Changes to a minibinder against an Elizabethkingia IPExxxVDY family protein

Target sequence: MNNIRINVISRIASDKNFFLDLLYAVDFLRREKKIDIKLNFIGAVYNYIIFDTLKRFTMVSGIEDLVSFTERSIPISEINKSDNDYYLNFSIGDFIGYSGIEATKKGFKTLFYNVDFEYNKKQYDSIVFLSGYKEFIEVLILLNEDKNKIDELIRLENKELVDQIFLDKETEIKLLSLI

Starting binder sequence: GRFDPKERQLQLLELLESGAAKVRKIAQDGDIHTFHVEANGHSVTVSVDLDAREDPQIRNFKMTDAILDAVLDLLAQ

Predicted complex (target, then binder):
Amino acid sequence: MNNIRINVISRIASDKNFFLDLLYAVDFLRREKKIDIKLNFIGAVYNYIIFDTLKRFTMVSGIEDLVSFTERSIPISEINKSDNDYYLNFSIGDFIGYSGIEATKKGFKTLFYNVDFEYNKKQYDSIVFLSGYKEFIEVLILLNEDKNKIDELIRLENKELVDQIFLDKETEIKLLSLI
Amino acid sequence: GRFDPKERQLQLLELLESGAAKVRKIAQDGDIHTFHVEANGHSVTVSVDLDAREDPQIRNFKMTDAILDAVLDLLAQ
Repeated sequence: MNNIRINVISRIASDKNFFLDLLYAVDFLRREKKIDIKLNFIGAVYNYIIFDTLKRFTMVSGIEDLVSFTERSIPISEINKSDNDYYLNFSIGDFIGYSGIEATKKGFKTLFYNVDFEYNKKQYDSIVFLSGYKEFIEVLILLNEDKNKIDELIRLENKELVDQIFLDKETEIKLLSLI
Repeated sequence: GRFDPKERQLQLLELLESGAAKVRKIAQDGDIHTFHVEANGHSVTVSVDLDAREDPQIRNFKMTDAILDAVLDLLAQ
């Protein structure tokens, strides 16, 4: 048993419907595949109707033991991480998200859940860019089957992303000197 | 819009090096940094929240991204 834990940094707010997708995925994996995935929601509660709905889902589905809520903001640098911890970045539009990039730089194995970004994803045959619920389920099944292989692929793609995004040190220093 | 932080930072660098835009820091109150931005004969003040606990390269990108937005807005006038 790999004790896989997915850490999600997001406010619990009314414009965020992906929370239920994640809960349904965890429930499905336990019921249908006998795979236990822990889900840790890190963020303040901005909408208690949404929060109560999520908690009620975990109770009715019998997955309260797999799901936790911090109910407060915690910086990524303060989140305890292990070899079983993954960071799930969620973005809407074509924005990849600064928090996912920061998580990657901090050494998290990072996945990017990007339901609305179909054309951004088309350029990559990727294990880390998940266009939706089906791909999220699939990567978790693969992790349960062969964690070491999938972790190697995740780390490689995470490194490639960071290397593509940031300026080299000398160019960055030059830019900053003009500000 | 497309997310390409390297391309945006290079665009700002070109604008500053050529003299098409000028920027100077004019204030800081805690995490709020304020810049004077000039381009196309116009100017504006930009304030950016740069969390000291955040990764330095992410903070630098947020700062330069906000400055570039202001520069492009002024150039469009």

All structures and outcomes below come from computer prediction rather than measurement, and real binding may differ.

1. What does F3L/N60I do to the starting binder, the initial template? Prediction: The pair is neutral, and the template stays. In the opening loop, F3 rests against the target's F95, I96, Y98, I101 and I165, whereas the smaller leucine reaches only I96. On helix 2, I60 gives up a hydrogen bond to the target's E172 but lies against it and L176. New contacts elsewhere, including binder F61 with target I165 and F166, may compensate.

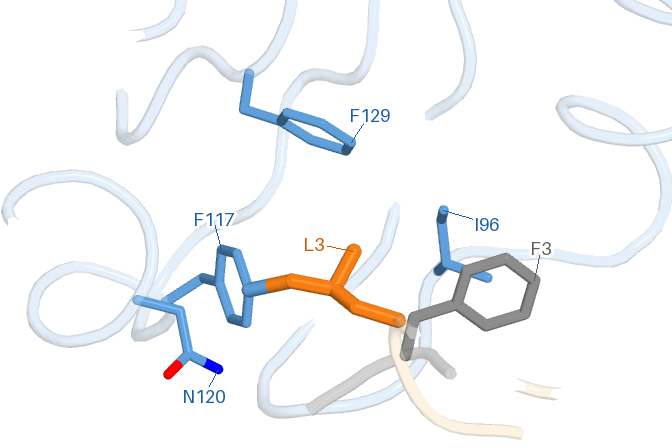
F3L near target I96, F117, N120 and F129, with the old binder laid onto the new pose; in close-ups the old side chain is gray, the new one orange and target residues blue. The close-ups each come from a single predicted structure, whose polar contacts are dashed; the text goes by what most predictions agree on, which may be fewer bonds.

2. How does R53K/M63I compare with the template? Prediction: It ranks about the same and is not kept. Neither arginine nor lysine at loop position 53 holds a steady contact with the target. On helix 2, M63 only grazes the target's L176 and I179, and isoleucine grazes I179, so little changes at the interface.

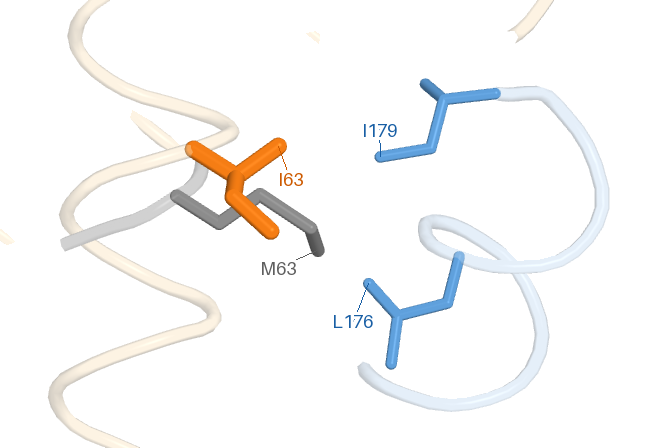
M63I beside target L176 and I179.

3. What happens with R53L alone? Prediction: This mutant ranks higher and becomes the template. Where arginine had no stable partner, leucine settles against the target's Y98, and the neighboring binder E54 gains hydrogen bonds to target S77 and E102. Since lysine also failed to engage, a nonpolar side chain probably suits this spot beside an aromatic ring better than a positive one.

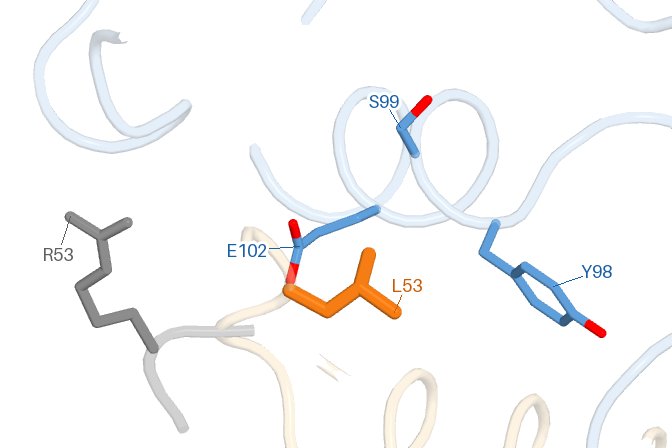
R53L with target Y98, S99 and E102, the old binder laid onto the new pose.

4. What is the effect of A52V/T64H? Prediction: The calculation shows no preference, so the template is unchanged. In the loop, A52 skims the target's E102, while valine meets S73 instead. On helix 2, H64 keeps threonine's contact with target L175 and adds L176. The larger side chains seem to fit, but contacts lost elsewhere may cancel any gain.

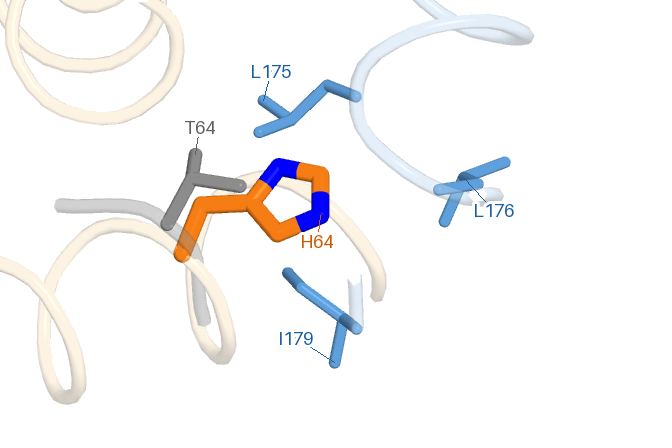
T64H with target L175, L176 and I179.

5. How does F3S/I58V fare? Prediction: It is superior by the score, and both changes enter the template. Serine gives up F3's contacts with the target's D94, F95 and I96. On helix 2, valine keeps target Y98 and E102 but lets go of I101, K105 and F166. Meanwhile binder F61 reaches target I101 and I165, and binder Q9 hydrogen bonds to the I165 backbone. Smaller side chains may let the helices seat better, though neither change can be credited separately.

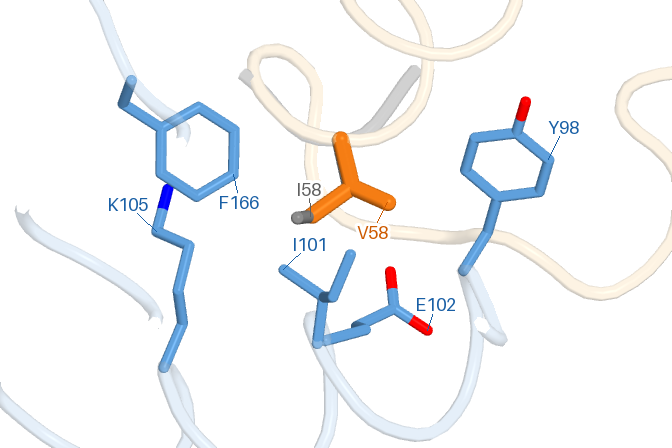
I58V among target Y98, I101, E102, K105 and F166.

6. What follows from D4E/L16A/F35L/D55N? Prediction: The set is deleterious and is dropped. E4 gains a hydrogen bond to the target's Y119 and a salt bridge with K122. A16 on helix 1 still touches target L178, while L35 on strand 2 loses a faint contact with I179. In the loop before helix 2, N55 stays beside target E102 and K105 but lacks the charge for aspartate's salt bridge to K105. That loss may contribute, as may the reduced nonpolar bulk at 16 and 35.

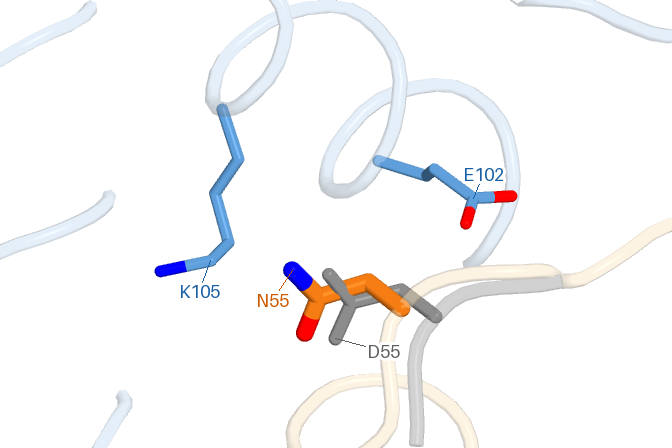
D55N beside target E102 and K105.

7. Where does Q9N/L10A/E17Q/D65P rank? Prediction: It ranks far lower, and the template stands. On helix 1, the shorter N9 loses the hydrogen bond to the target's I165 backbone, A10 hardly reaches L167, and Q17 gives up the salt bridge with K174. P65 abandons a hydrogen bond to target Y98, and proline may also distort helix 2. The cost cannot be assigned to any one change.

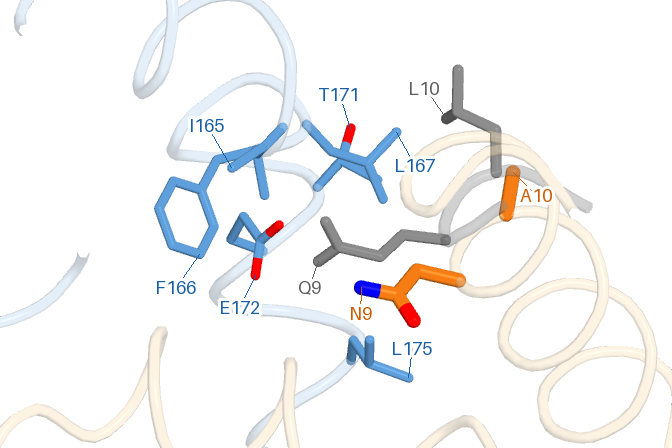
Q9N and L10A with target I165, F166, L167, T171, E172 and L175.

8. What does Q9M do by itself? Prediction: Predicted binding is essentially unchanged, and the mutant is set aside. Methionine cannot make glutamine's hydrogen bond to the target's I165 backbone, but it keeps L167 and adds L175. Nonpolar contact with these leucines appears to be a fair exchange for the polar bond.

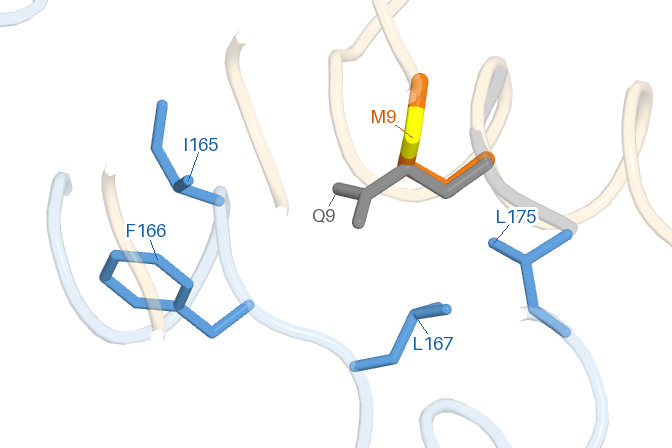
Q9M with target I165, F166, L167 and L175.

9. What about K62V, on helix 2? Prediction: The calculation disfavors it, so lysine stays. Valine still touches the target's Y98, but binder L53 loses that ring, binder F61 loses target I101, and binder Q9 loses its bond to the target backbone. A short side chain branched close to the backbone is a poor helix former and may shift how helix 2 sits.

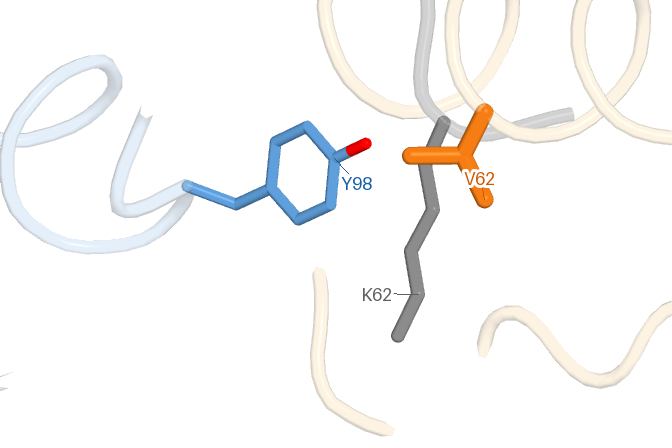
K62V beside target Y98.

10. How does D4H/K6T/V23W/Q57L perform? Prediction: It is markedly inferior by the score and is discarded. H4 leans on the target's Q164, and T6 on helix 1 moves from I165 to L167. On helix 2, L57 keeps target F166 but cannot hydrogen bond to K105. The bulky W23 on strand 1 retains target I179 while binder I67 loses it, which suggests crowding. Binder Q9's bond to the target backbone also disappears, so several causes are possible.

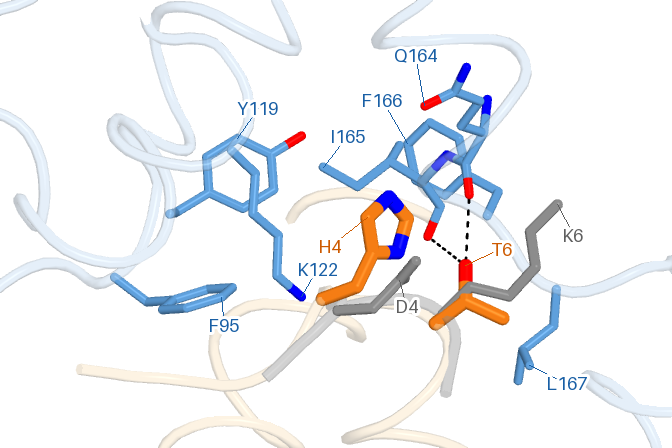
K6T and D4H with target F95, Y119, K122, Q164, I165, F166 and L167.

11. What comes of K6R/Q57S? Prediction: The mutant ranks level with the template and is not adopted. K6 simply lies against the target's I165, whereas arginine hydrogen bonds to the backbone of D163, Q164 and F166, a natural role for its guanidinium group. S57 keeps target F166 but loses the hydrogen bond to K105. The effects may cancel, or both may be small.

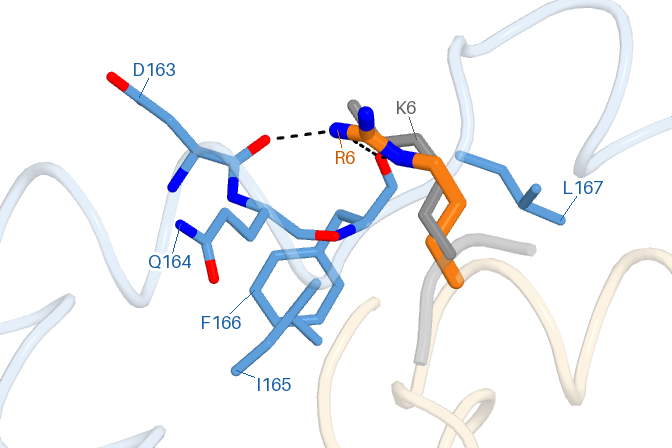
K6R along target D163, Q164, I165, F166 and L167.

12. What is expected of E17L/N60R? Prediction: The pair is neutral and leaves the template as it is. L17 trades a salt bridge with the target's K174 for nonpolar contact with L178. R60 keeps target L176 and forms a salt bridge with E172. The bridge to K174 therefore looks dispensable, at least in this combination.

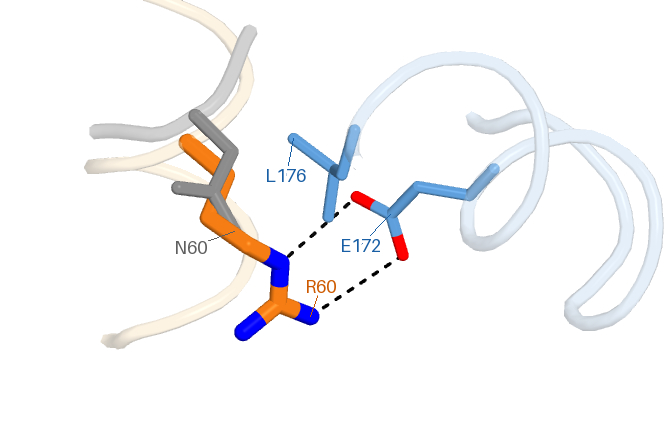
N60R with target E172 and L176.

13. How does K6W/D55N compare? Prediction: Binding is predicted to be weaker, and neither change is kept. Tryptophan spreads over the target's I165, F166 and L167, but binder L10 loses L167, and binder Q9 and F61 lose their links to I165. The large ring may displace its neighbors. N55 again lacks the salt bridge to target K105, a loss shared with mutant 6 but never tested alone.

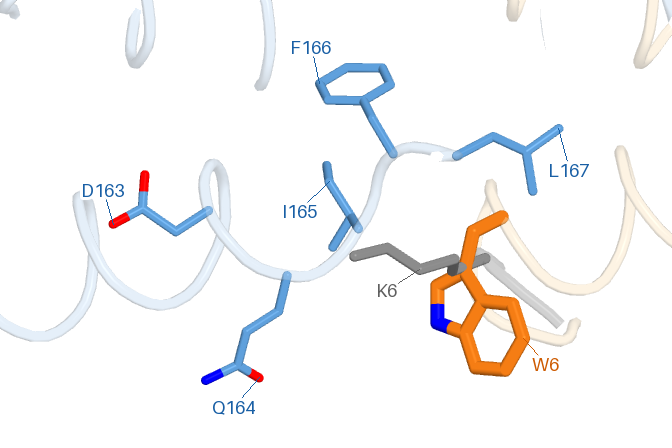
K6W along target D163, Q164, I165, F166 and L167.

14. What does K62L do? Prediction: It scores about as well as the template, which keeps its lysine. Leucine lies against the target's Y98 as lysine does, without the losses seen with valine. The positive charge thus seems unnecessary, and side chain length or helix preference more likely explains the difference from K62V.

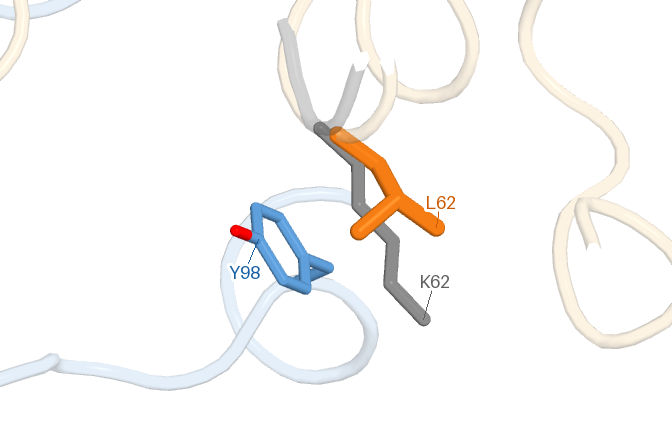
K62L beside target Y98.

15. What results from K6P/N60D/T64L/I67M? Prediction: The set is neither favored nor disfavored, and the template remains. P6 touches the target's Q164 and I165, and its place near the start of helix 1 may make proline tolerable. D60 brings a like charge close to target E172, but binder Q57 gains a hydrogen bond to that residue. L64 covers target L175 and L176, and M67 keeps I179, preserving the nonpolar face of helix 2.

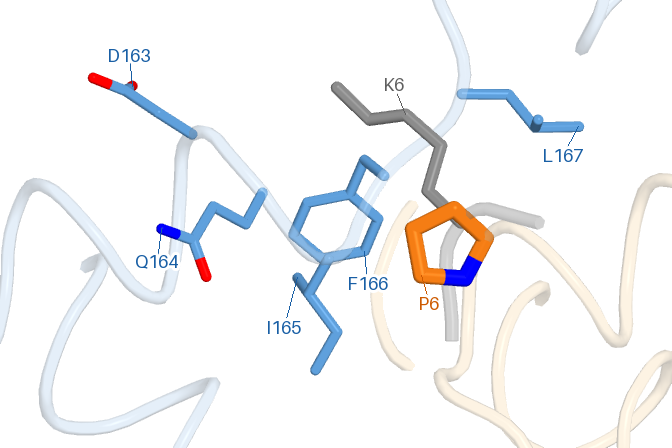
K6P along target D163, Q164, I165, F166 and L167.

16. How does L10A/L12Y, on helix 1, fare? Prediction: The pair is strongly deleterious and is dropped. Alanine loses leucine's contact with the target's L167, and binder Q9's bond to the I165 backbone goes too. Y12 still meets target L175, though with a larger, more polar ring. L10A also appears in the much lower ranked mutant 7, which points to a role for L10 without clearing the tyrosine.

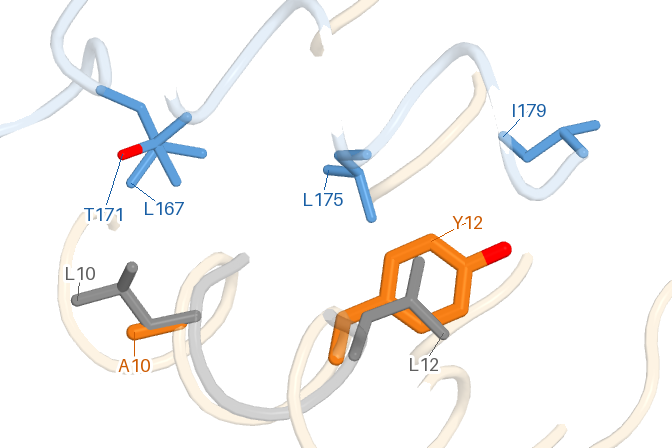
L12Y and L10A with target L167, T171, L175 and I179.

17. What is the effect of K6R/Q9M/F61M/D65M? Prediction: The calculation favors this mutant, and it becomes the template. R6 hydrogen bonds to the target backbone at D163, Q164 and F166, while M9 keeps L167 without glutamine's bond to I165. On helix 2, M61 retains target Y98, I165 and F166 but releases I101. M65 exchanges a hydrogen bond to target Y98 for nonpolar contact with F95 and Y98. Q9M alone and K6R/Q57S were neutral, so the gain may come from flexible methionines fitting the aromatic surface, or from the combination.

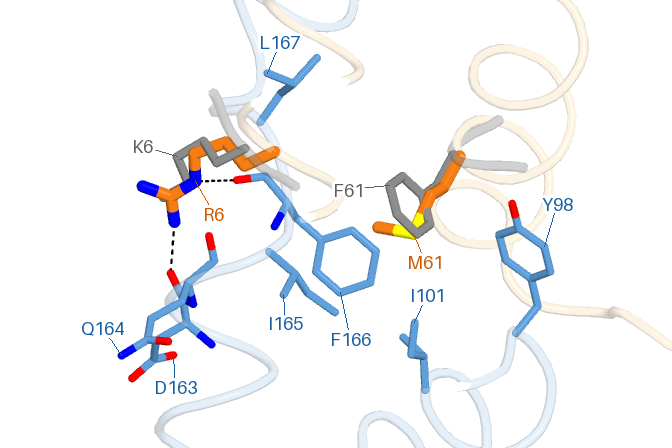
F61M and K6R with target Y98, I101, D163, Q164, I165, F166 and L167.

18. Where does E54Q/V58F rank? Prediction: It falls far below the template and is not kept. E54 hydrogen bonds to the target's S77 and E102 and forms a salt bridge with K106, whereas glutamine only brushes E102 and K106. F58 gains target I101 but loses E102, and binder D55 also loses E102. The missing charge, the larger ring or both may loosen this loop from the target.

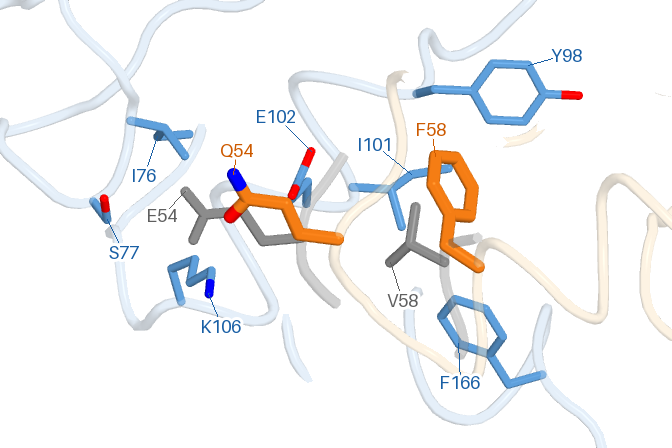
V58F and E54Q with target I76, S77, Y98, I101, E102, K106 and F166.

The best design overall is mutant 17, which carries F3S/K6R/Q9M/R53L/I58V/F61M/D65M. It ranks far above the starting binder, and its interface is predicted with confidence.

Final binder sequence: GRSDPRERMLQLLELLESGAAKVRKIAQDGDIHTFHVEANGHSVTVSVDLDALEDPQVRNMKMTMAILDAVLDLLAQ

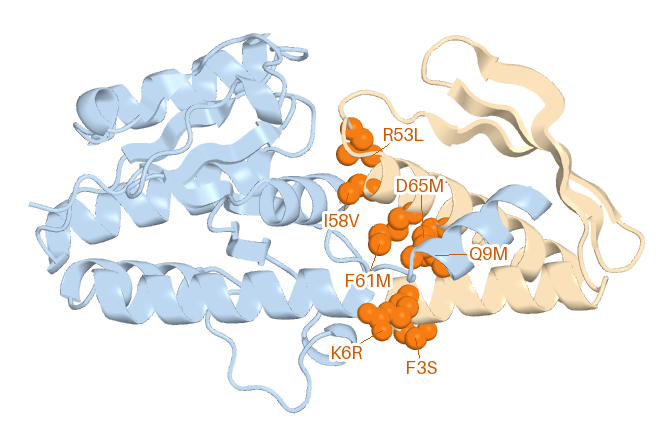
The whole final complex, with the target pale blue, the binder pale orange and side chains that differ from the start as orange spheres.

What does this target want from a binder? The predictions favor nonpolar cover of two surfaces. Around the target's Y98, F95, I165 and F166, that means leucine at binder position 53, a compact valine at 58, methionines at 61 and 65, and lysine or leucine at 62. Along the target's L167, L175, L178 and I179, it means binder leucines at 10, 12, 13 and 16, methionine or glutamine at 9, and modest nonpolar side chains at 23 and 67. Only the preferences at 9, 53 and 62 rest on single changes.

At the polar edges, the predictions favor keeping acidic binder residues at 54 and 55, opposite the target's K106 and K105. Binder R6 suits the target backbone from D163 to F166, although no mutant isolates its benefit, and binder positions 60 and 64 accept varied side chains.

Valine at binder position 62 is disfavored on its own. Other changes to avoid, on the weaker evidence of combined mutants, are removing the charge at 54 or 55, alanine at 10, proline at 65, and large aromatic rings at 6, 12, 23 or 58.